An arginine at the end of a helix, with a phenylalanine beside it, marks this site on Alba, a DNA/RNA-binding protein from the TACK group of archaea. The binder is an antibody Fv. All structures and binding effects here are computed predictions, however plausible, and none has been measured.

Target: MSKANKKTEEENVAEQKEAAPSAPQKKSEPNVIYIGKKGVMAYVLSAVLQLSQSPFVVLKSRGRAISKAVDVSQVLINRFGDGKYFVKEVNLGTETLQAPDGTSRNVSTIDIVVSKKA

Starting design: VH: QVQLVQSGPEVKKPGTSMKISCKASGFIFALYLIQWVRQARGQRLEWIGWIIPRIGKTNYAQKFQERVTITRDMSTSTAYMELSSLRSEDTAVYYCAAESMGPEDEFYWGQGTLVTVSS VL: DIQMTQSPSSLSASVGDRVTITCRASQSVLIFLNWYQQKPGRAPKLLIYAASNLESGVPSRFSGSGSGTDFTLTISSLQPEDFATYYCQQLLYTPFTFGQGTKLEIK

Folding the sequences together gives this model.
């Protein structure tokens, strides 16, 4: 993925276009960041902002995005945590998804809880 | 056109301070991590610190912790690095660099600022 | 602090040669390693980010590989404009340390 000429617009558009123009009310979980197709640093910025206002953040992802969620947690802690962030909890799981062709697929999931030290 | 433009070269006496500006244009300043690096003649690049302009949070290498201050002005999209109690070994080219924290993967370097510390 | 050690420190090569430069971190930095090219009197130029991703506008003869502690920059067929000093930098742990550099000279 090229930095200078790569537009995250396609990734954002794919995620955003699944929402209607007057977007359905999305359930907002104030301490949760869903890891998708954006670059690692975009999610890290969101997490840094969340941790400036709250004692923890949850990074949620599935399938091929799991590696990215782990990377986000490590950049967050080591680059921006100043020794004060840590992984409090990791929950692994399985989710059943419906494919567009009507078949079901199981996909691995991860929840990573990053907390501030007291 | 995306660019980082740094202030011009400086000649300073030991014991004084210097302050370099780094003006960003052509990109959204609030979505970048601004880093400062220096390079003395014939030496490796040495990392000084970063600032997250959106919230003003900074981190400094321990070597510089007591002498460096990194700031920014959001209205002018400019970062600053000030180094106090200058010594001759602070003679170097100082660079700012911008690393995207937004949706685009971008990394830019300023042109460098030569700071010479001599009596 | 993470020490970054490049090998070799200098290298003489001819146009058309394949060149390999290595970078070793004193502990794992995962994939968070950049490669830069620097010509005298110029700012560094990003070549490779996140260990293996080619920066836009950089020729495809440049490639990067590795993860953890051992990383490699490869130039598959040297061109005259490739004679420069090359640096690696880890970007996982502050301070974001650089290797000592590899000076690539014309033979």
């Amino acid at each position: 993925m090229s930095k200078a000429n790569k537009k995250t617009e396609e990734e954002n558009v794919a995620e955003q276009k699944e929402a209607a123009p007057s977007a359905p009310q999305k359930k907002s979980e104030p301490n949760v960041i869903y890891i998708g197709k954006k670059g690692v640093m975009a999610y890290v910025l969101s997490a840094v902002l969340q941790l400036s206002q709250s004692p923890f953040v949850v990074l949620k992802s599935r399938g091929r995005a799991i590696s990215k969620a782990v990377d986000v947690s490590q950049v967050l802690i080591n680059r921006f945590g100043d020794g004060k962030y840590f992984v409090k909890e990791v929950n692994l799981g399985t989710e059943t998804l419906q494919a567009p062709d009507g078949t079901s697929r199981n996909v691995s999931t991860i929840d990573i809880v990053v907390s501030k030290k007291a | 056109q995306v660019q980082l433009v740094q202030s011009g070269p400086e000649v300073k006496k030991p014991g004084t301070s210097m302050k370099i500006s780094c003006k960003a244009s052509g990109f959204i300043f609030a979505l970048y991590l601004i880093q400062w690096v220096r390079q003395a003649r014939g030496q490796r690049l040495e990392w000084i610190g970063w600032i997250i302009p959106r919230i003003g949070k900074t981190n400094y290498a321990q070597k510089f912790q007591e002498r460096v201050t990194i700031t920014r002005d959001m209205s002018t999209s400019t970062a600053y690095m000030e180094l106090s109690s200058l010594r001759s070994e602070d003679t170097a080219v100082y660079y700012c660099a911008a690393e995207s924290m937004g949706p685009e993967d971008e990394f830019y370097w300023g042109q460098g600022t030569l700071v010479t510390v001599s009596s | 602090d993470i020490q970054m050690t490049q090998s070799p420190s200098s290298l003489s090569a001819s146009v058309g040669d394949r060149v390999t430069i290595t970078c070793r971190a004193s502990q794992s930095v995962l994939i968070f390693l950049n490669w830069y090219q620097q010509k005298p009197g110029r700012a560094p130029k990003l070549l490779i980010y996140a260990a293996s991703n080619l920066e836009s506008g950089v020729p495809s003869r440049f490639s990067g590989s590795g993860s953890g502690t051992d990383f490699t920059l490869t130039i598959s067929s040297l061109q005259p404009e490739d004679f420069a000093t090359y640096y690696c930098q880890q970007l996982l742990y502050t301070p974001f340390t650089f290797g000592q550099g590899t000076k690539l000279e014309i033979k």

Binder residues are marked HC (heavy chain) or LC (light chain) and numbered sequentially along each chain, not by an antibody scheme. Unmarked residues belong to the target.

At the start, Arg79 forms a salt bridge with HC Glu99 and touches CDR-L3. HC Leu33, Trp50, Ile52 and Met101 surround Phe80, while the light chain lies along the helix from Asp71 to Asn78. This is the first reference. Each design is built on the reference and compared with it, and only an improvement replaces it.

Changing HC Pro53 to Leu and HC Arg54 to Leu leaves predicted binding about the same. HC position 53 has no stable contact either way, while HC Leu54 keeps Leu49 and adds Leu45, a natural hydrophobic match. The pose moves, HC Lys57 pairs with Asp82, HC Pro103 hydrogen-bonds to Gly39 through the backbone, and LC Tyr49 leaves Lys3, all for no net gain.

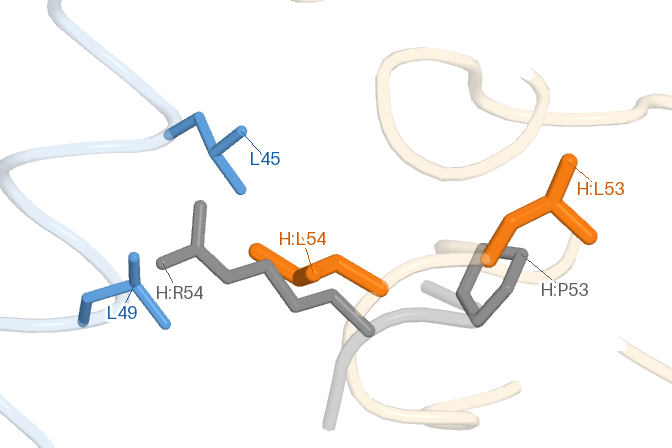
HC Arg54 to Leu and HC Pro53 to Leu with Leu45 and Leu49, with old side chains gray, new ones orange and target residues blue. Here and below, any dashes link polar atoms that lie close in one sampled model; only those that persist from model to model count as bonds in the text.

The design with HC Arg54 to Met and LC Tyr49 to Asp loses predicted affinity. HC Met54 still rests on Leu49, and LC Asp49 on Lys3, without the salt bridge their charges might suggest. The contacts do not account for the loss.

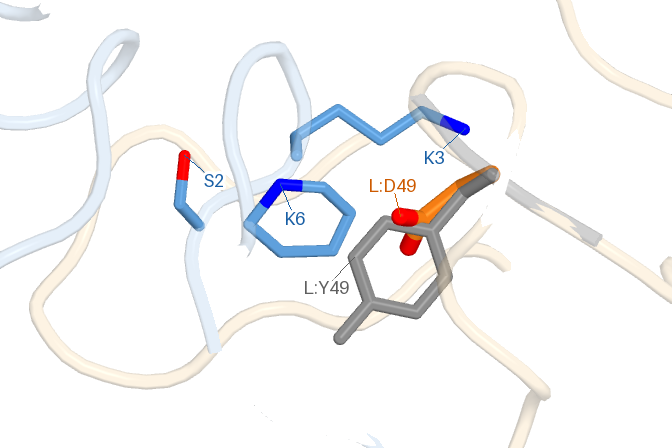
LC Tyr49 to Asp with Ser2, Lys3 and Lys6, the old binder laid onto the new pose.

For HC Pro103 to Ser with HC Phe107 to Pro, predicted affinity is sharply down. Neither original residue has a firm contact, though HC Phe107 grazes Lys3. The new complex cannot be placed reliably. Moving a proline may reshape CDR-H3, which also carries HC Glu99 and Met101.

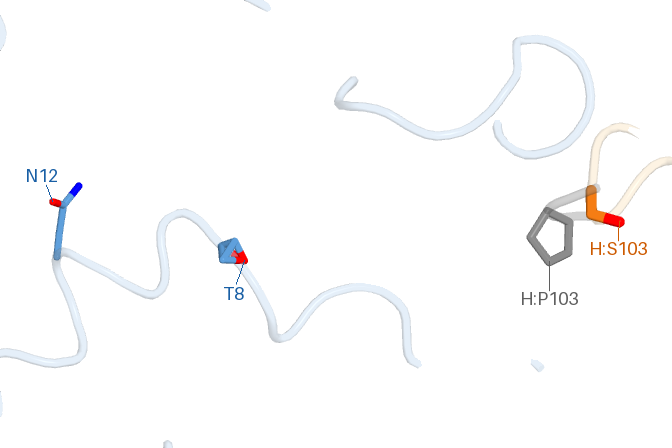
HC Pro103 to Ser with Thr8 and Asn12.

The verdict on HC Ile28 to Thr and HC Ile34 to Met is improved predicted binding, and both enter the reference. Neither position holds the target steadily, before or after. An effect on how CDR-H1 sits is possible, but no direct contact explains the gain.

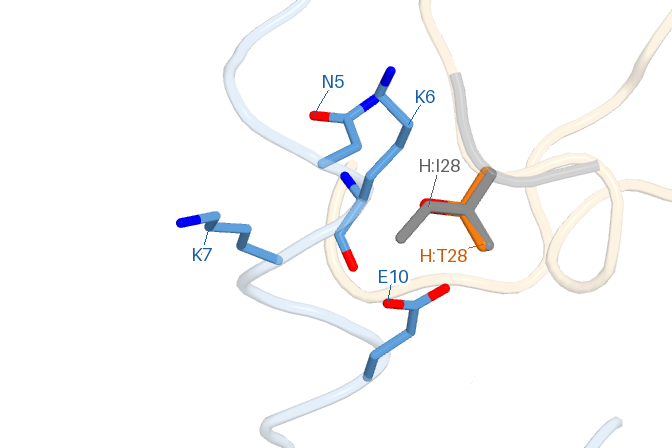
HC Ile28 to Thr with Asn5, Lys6, Lys7 and Glu10, the old binder laid onto the new pose.

Relative to the new reference, HC Asn59 to Tyr with HC Tyr108 to Asp greatly weakens the modelled association. HC Asn59 hydrogen-bonds to Asp82, whereas the tyrosine only leans against it. HC Asp108 gives up the old ring's contact with Met1. Either loss could matter.

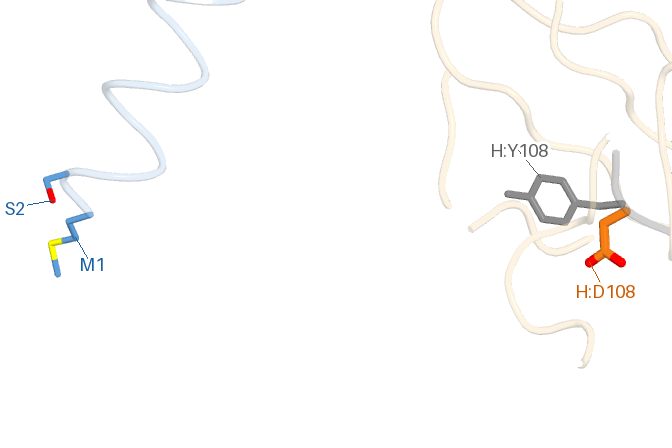
HC Tyr108 to Asp with Met1 and Ser2.

The predicted consequence of HC Gly26 to Asp and HC Gly102 to Thr is weaker binding. HC position 26 stays clear of the target, HC Thr102 brushes Ala42 just as the glycine does, and HC Pro103 gains Lys38. The cost may lie in the backbone, since glycine allows turns that other residues resist.

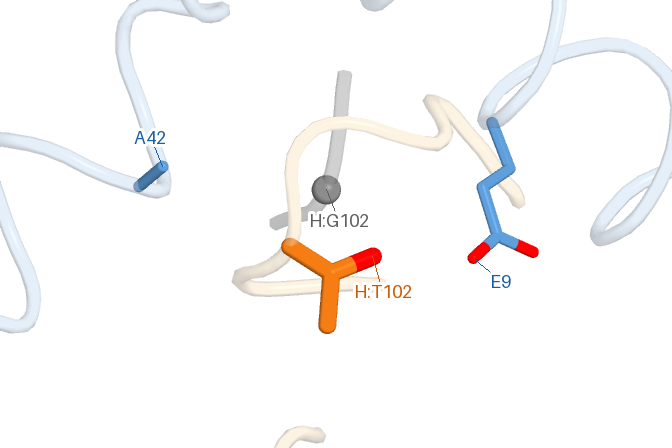
HC Gly102 to Thr with Glu9 and Ala42.

The design with HC Ala30 to Ser and LC Thr94 to Asn gains predicted affinity and becomes the reference. Faint contacts disappear, from HC position 30 to Leu45 and from LC position 94 to Asn78 and Arg79. In the shifted pose, HC Glu99 reaches Met41, and LC Leu91 packs against Arg79 in place of its backbone hydrogen bond. The benefit may come from this reseating.

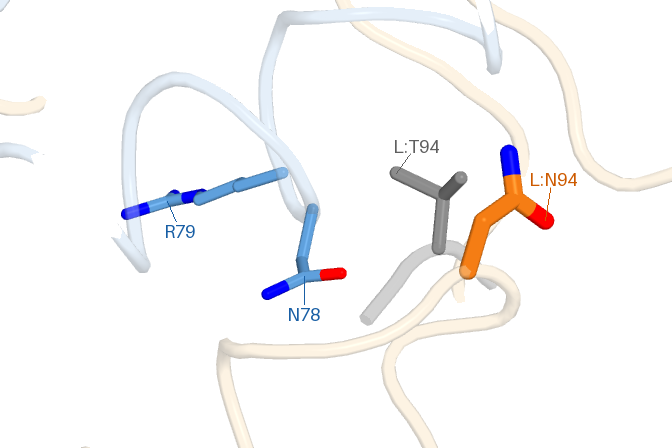
LC Thr94 to Asn with Asn78 and Arg79.

With HC Leu33 to Gln and LC Leu92 to Ser, predicted affinity falls steeply. HC Gln33 keeps Phe80 and adds a hydrogen bond to Arg79. LC Ser92, however, loses the leucine's packing on Asn78 and its backbone bond to Arg79, and LC Phe32 leaves Asp71 as the pose moves. The new polar contact seems a poor exchange for two leucines.

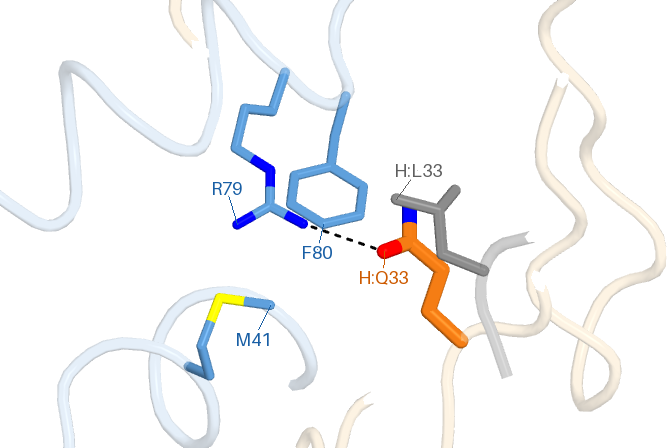
HC Leu33 to Gln with Met41, Arg79 and Phe80.

The verdict on HC Glu99 to Tyr and LC Phe32 to Ile is much weaker predicted binding, with no dependable pose. The pair removes the acid that meets Arg79 and Met41, and the ring that covers Asp71 and Val75. Tyrosine cannot balance the arginine's charge, a likely but unisolated cause.

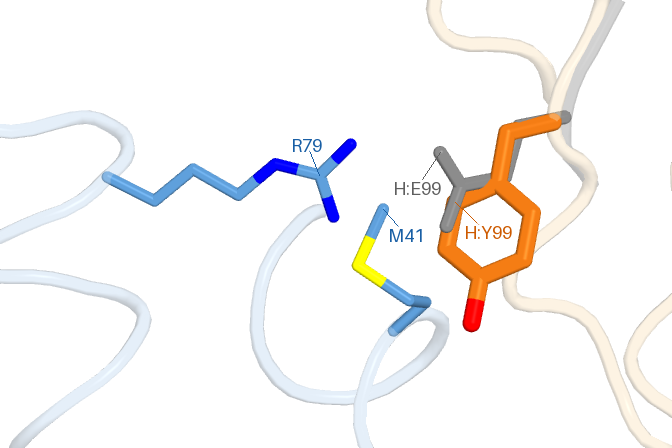
HC Glu99 to Tyr with Met41 and Arg79, the variant laid onto the earlier pose.

Against the reference, HC Ser100 to Tyr with LC Leu92 to Ile weakens the modelled association. HC Tyr100 only skims Met41, like the serine. LC Ile92 keeps Asn78 and the backbone bond to Arg79, and adds Val75. The pose shifts, with new hydrogen bonds from HC Lys57 to Tyr85 and HC Pro103 to Gly39, so the contacts leave the decline unexplained.

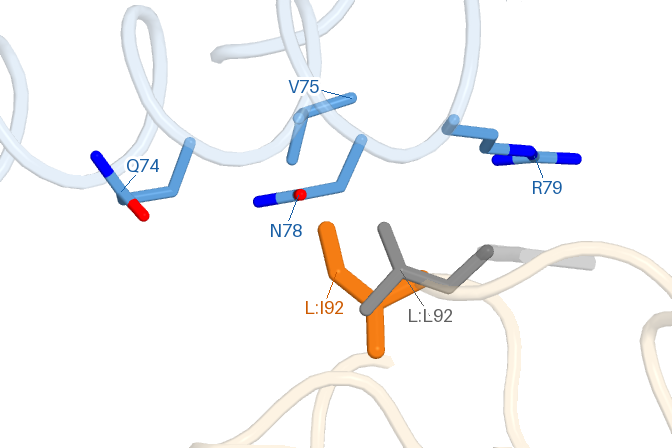
LC Leu92 to Ile with Gln74, Val75, Asn78 and Arg79.

The predicted consequence of HC Arg54 to Met and LC Phe32 to Asn is roughly preserved binding, so the reference stands. HC Met54 again covers Leu49. In a shifted pose, LC Asn32 loses Asp71 and scarcely reaches Val75. The ring appears dispensable, at least alongside this methionine.

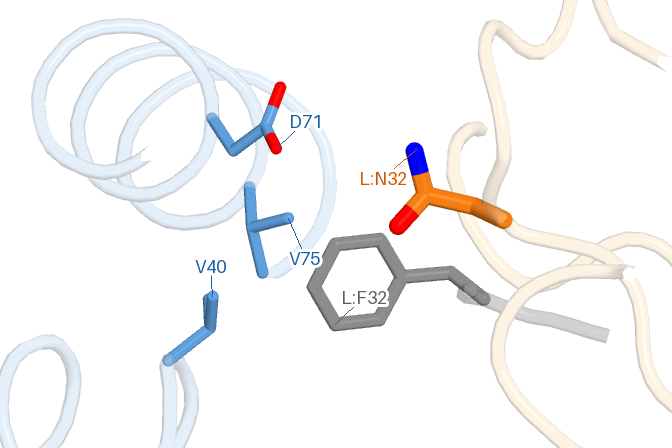
LC Phe32 to Asn with Val40, Asp71 and Val75.

The design with HC Leu33 to Phe and HC Ile52 to Val loses predicted affinity. Both new residues touch Phe80, and HC Phe33 also reaches Arg79. Yet HC Met101 comes off Phe80 and LC Leu91 off Arg79, suggesting that this pocket depends on shape as well as hydrophobicity.

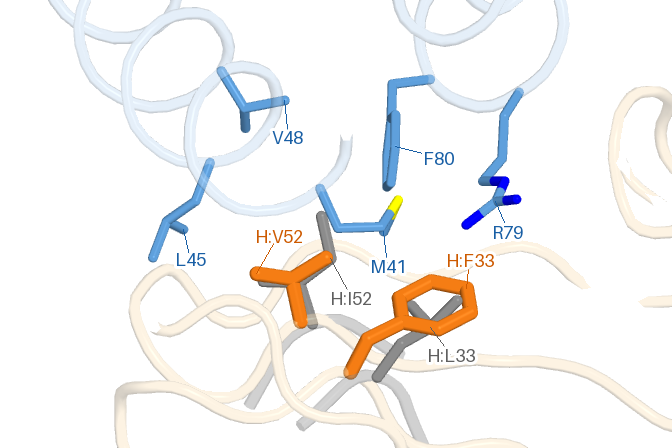
HC Leu33 to Phe and HC Ile52 to Val with Met41, Leu45, Val48, Arg79 and Phe80.

For HC Glu99 to Val with HC Met101 to Ile, predicted affinity is far down, and the pose is uncertain. Valine cannot form the salt bridge to Arg79. The flexible methionine spans Met41, Val44, Leu45 and Phe80, a reach that a shorter, branched isoleucine may lack.

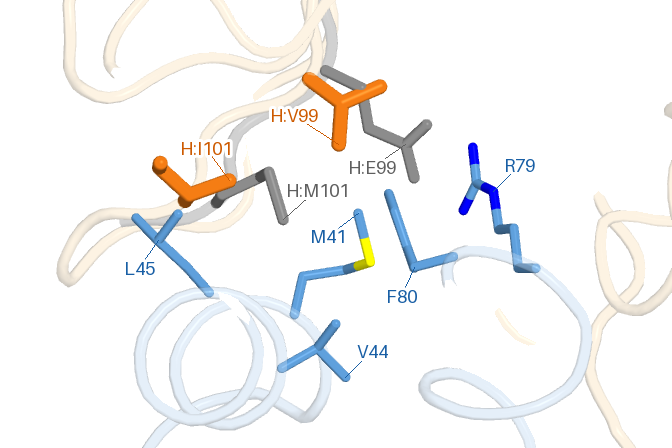
HC Met101 to Ile and HC Glu99 to Val with Met41, Val44, Leu45, Arg79 and Phe80, the variant laid onto the earlier pose.

The verdict on HC Lys57 to Tyr and LC Ile31 to Asn is greatly reduced predicted binding. Where the lysine only grazes Phe80 and Tyr85, HC Tyr57 packs on Phe80 and hydrogen-bonds to the backbone of Gly81 and Asp82. LC position 31 stays at the fringe of Asp71. Contacts form elsewhere with Arg79 and Gln74, while HC Glu99 loses Met41. These contacts do not explain the drop, though a positive charge near Asp82 is gone.

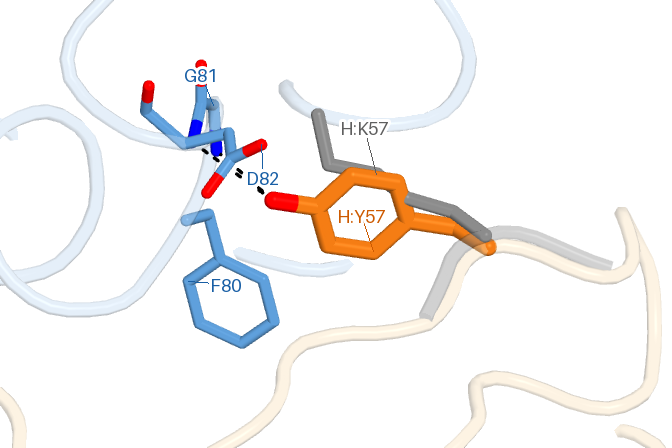
HC Lys57 to Tyr with Phe80, Gly81 and Asp82, the old binder laid onto the new pose.

Relative to the reference, HC Gly102 to Pro with LC Leu91 to Thr strongly weakens the modelled association. HC Pro102 presses on Ala42, but LC Thr91 hardly reaches Arg79. The pose moves and HC Met101 loses Phe80. New links from HC Lys57 to Asp82 and LC Asn94 to Arg79 apparently cannot offset the poorer central packing.

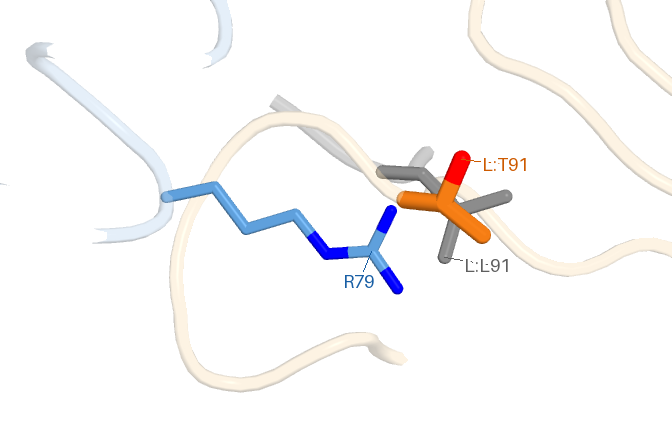
LC Leu91 to Thr with Arg79.

The predicted consequence of HC Gln35 to Arg and HC Arg54 to Lys is far weaker binding. HC Lys54 keeps Leu49, but HC Arg35 puts a positive charge beside Arg79, which the glutamine only brushes. The pose shifts and HC Glu99 loses both Met41 and its salt bridge. Repulsion is a plausible cause, despite new hydrogen bonds to Arg79 from HC Asn59 and LC Leu91.

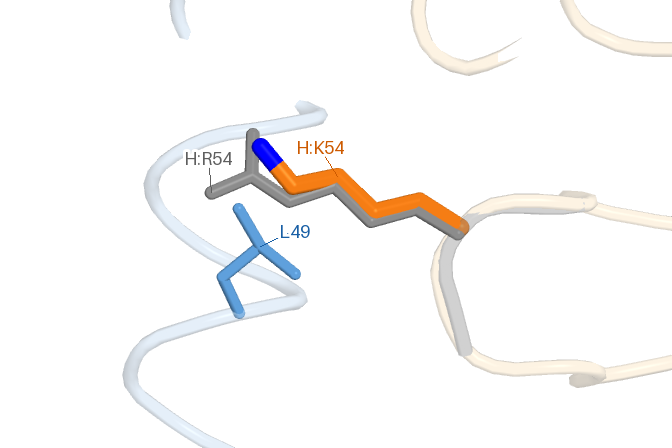
HC Arg54 to Lys with Leu49.

The design with LC Glu55 to Asp and LC Phe96 to Leu gains predicted affinity and becomes the reference. LC position 55 has no lasting contact, and LC Leu96 lies against Arg79 as the ring did. HC Lys57 gains Phe80 and a salt bridge to Asp82, and HC Pro103 a backbone bond to Gly39, while HC Glu99 leaves Met41 and LC Leu91 stops packing on Arg79. The smaller leucine may let the binder settle differently, though neither change is tested alone.

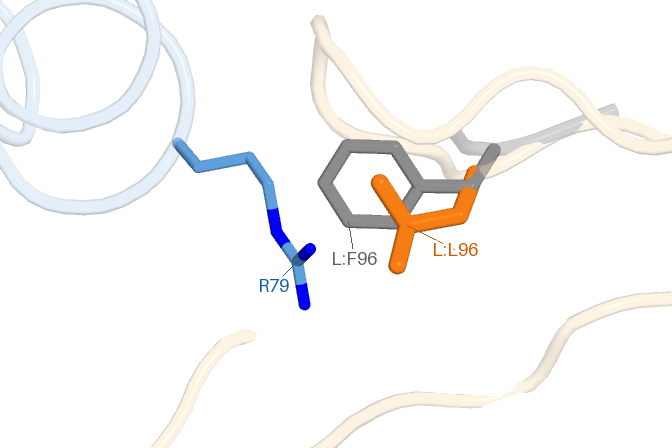
LC Phe96 to Leu with Arg79, the old binder laid onto the new pose.

This design is the best overall, with a confidently modelled interface and far stronger predicted binding than the start. It carries HC Ile28 to Thr, HC Ala30 to Ser, HC Ile34 to Met, LC Glu55 to Asp, LC Thr94 to Asn and LC Phe96 to Leu.

Final design: VH: QVQLVQSGPEVKKPGTSMKISCKASGFTFSLYLMQWVRQARGQRLEWIGWIIPRIGKTNYAQKFQERVTITRDMSTSTAYMELSSLRSEDTAVYYCAAESMGPEDEFYWGQGTLVTVSS VL: DIQMTQSPSSLSASVGDRVTITCRASQSVLIFLNWYQQKPGRAPKLLIYAASNLDSGVPSRFSGSGSGTDFTLTISSLQPEDFATYYCQQLLYNPLTFGQGTKLEIK

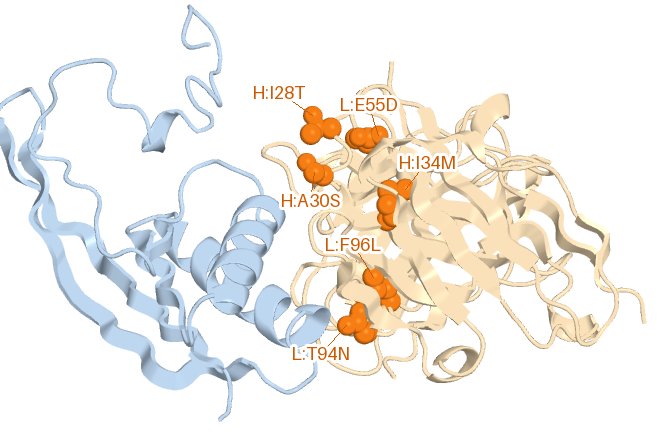
The whole final complex, target pale blue and binder pale orange, with side chains that differ from the start as orange spheres.

Since every design pairs two changes, preferences at single positions remain inferences. For Arg79, the predictions favor an acid at HC position 99 and a cradle of LC Leu91, Asn94 and Leu96, which supply hydrogen bonds and packing. For Phe80, they favor the hydrophobic set of HC Leu33, Trp50, Ile52 and Met101, with the methionine also covering Met41 and Leu45. Around this core, they favor HC Lys57 opposite Asp82, HC Gly102 and Pro103 near Gly39, and LC Leu92 and Tyr93 along the helix. HC position 54 appears to tolerate arginine, leucine or methionine against Leu49.

The predictions argue against losing the acid, placing a positive charge beside Arg79, shrinking the CDR-L3 leucines to polar residues, reshaping the Phe80 pocket, or moving the glycine and proline of CDR-H3. They favor modest changes around an intact core, and extra contacts alone are a poor guide.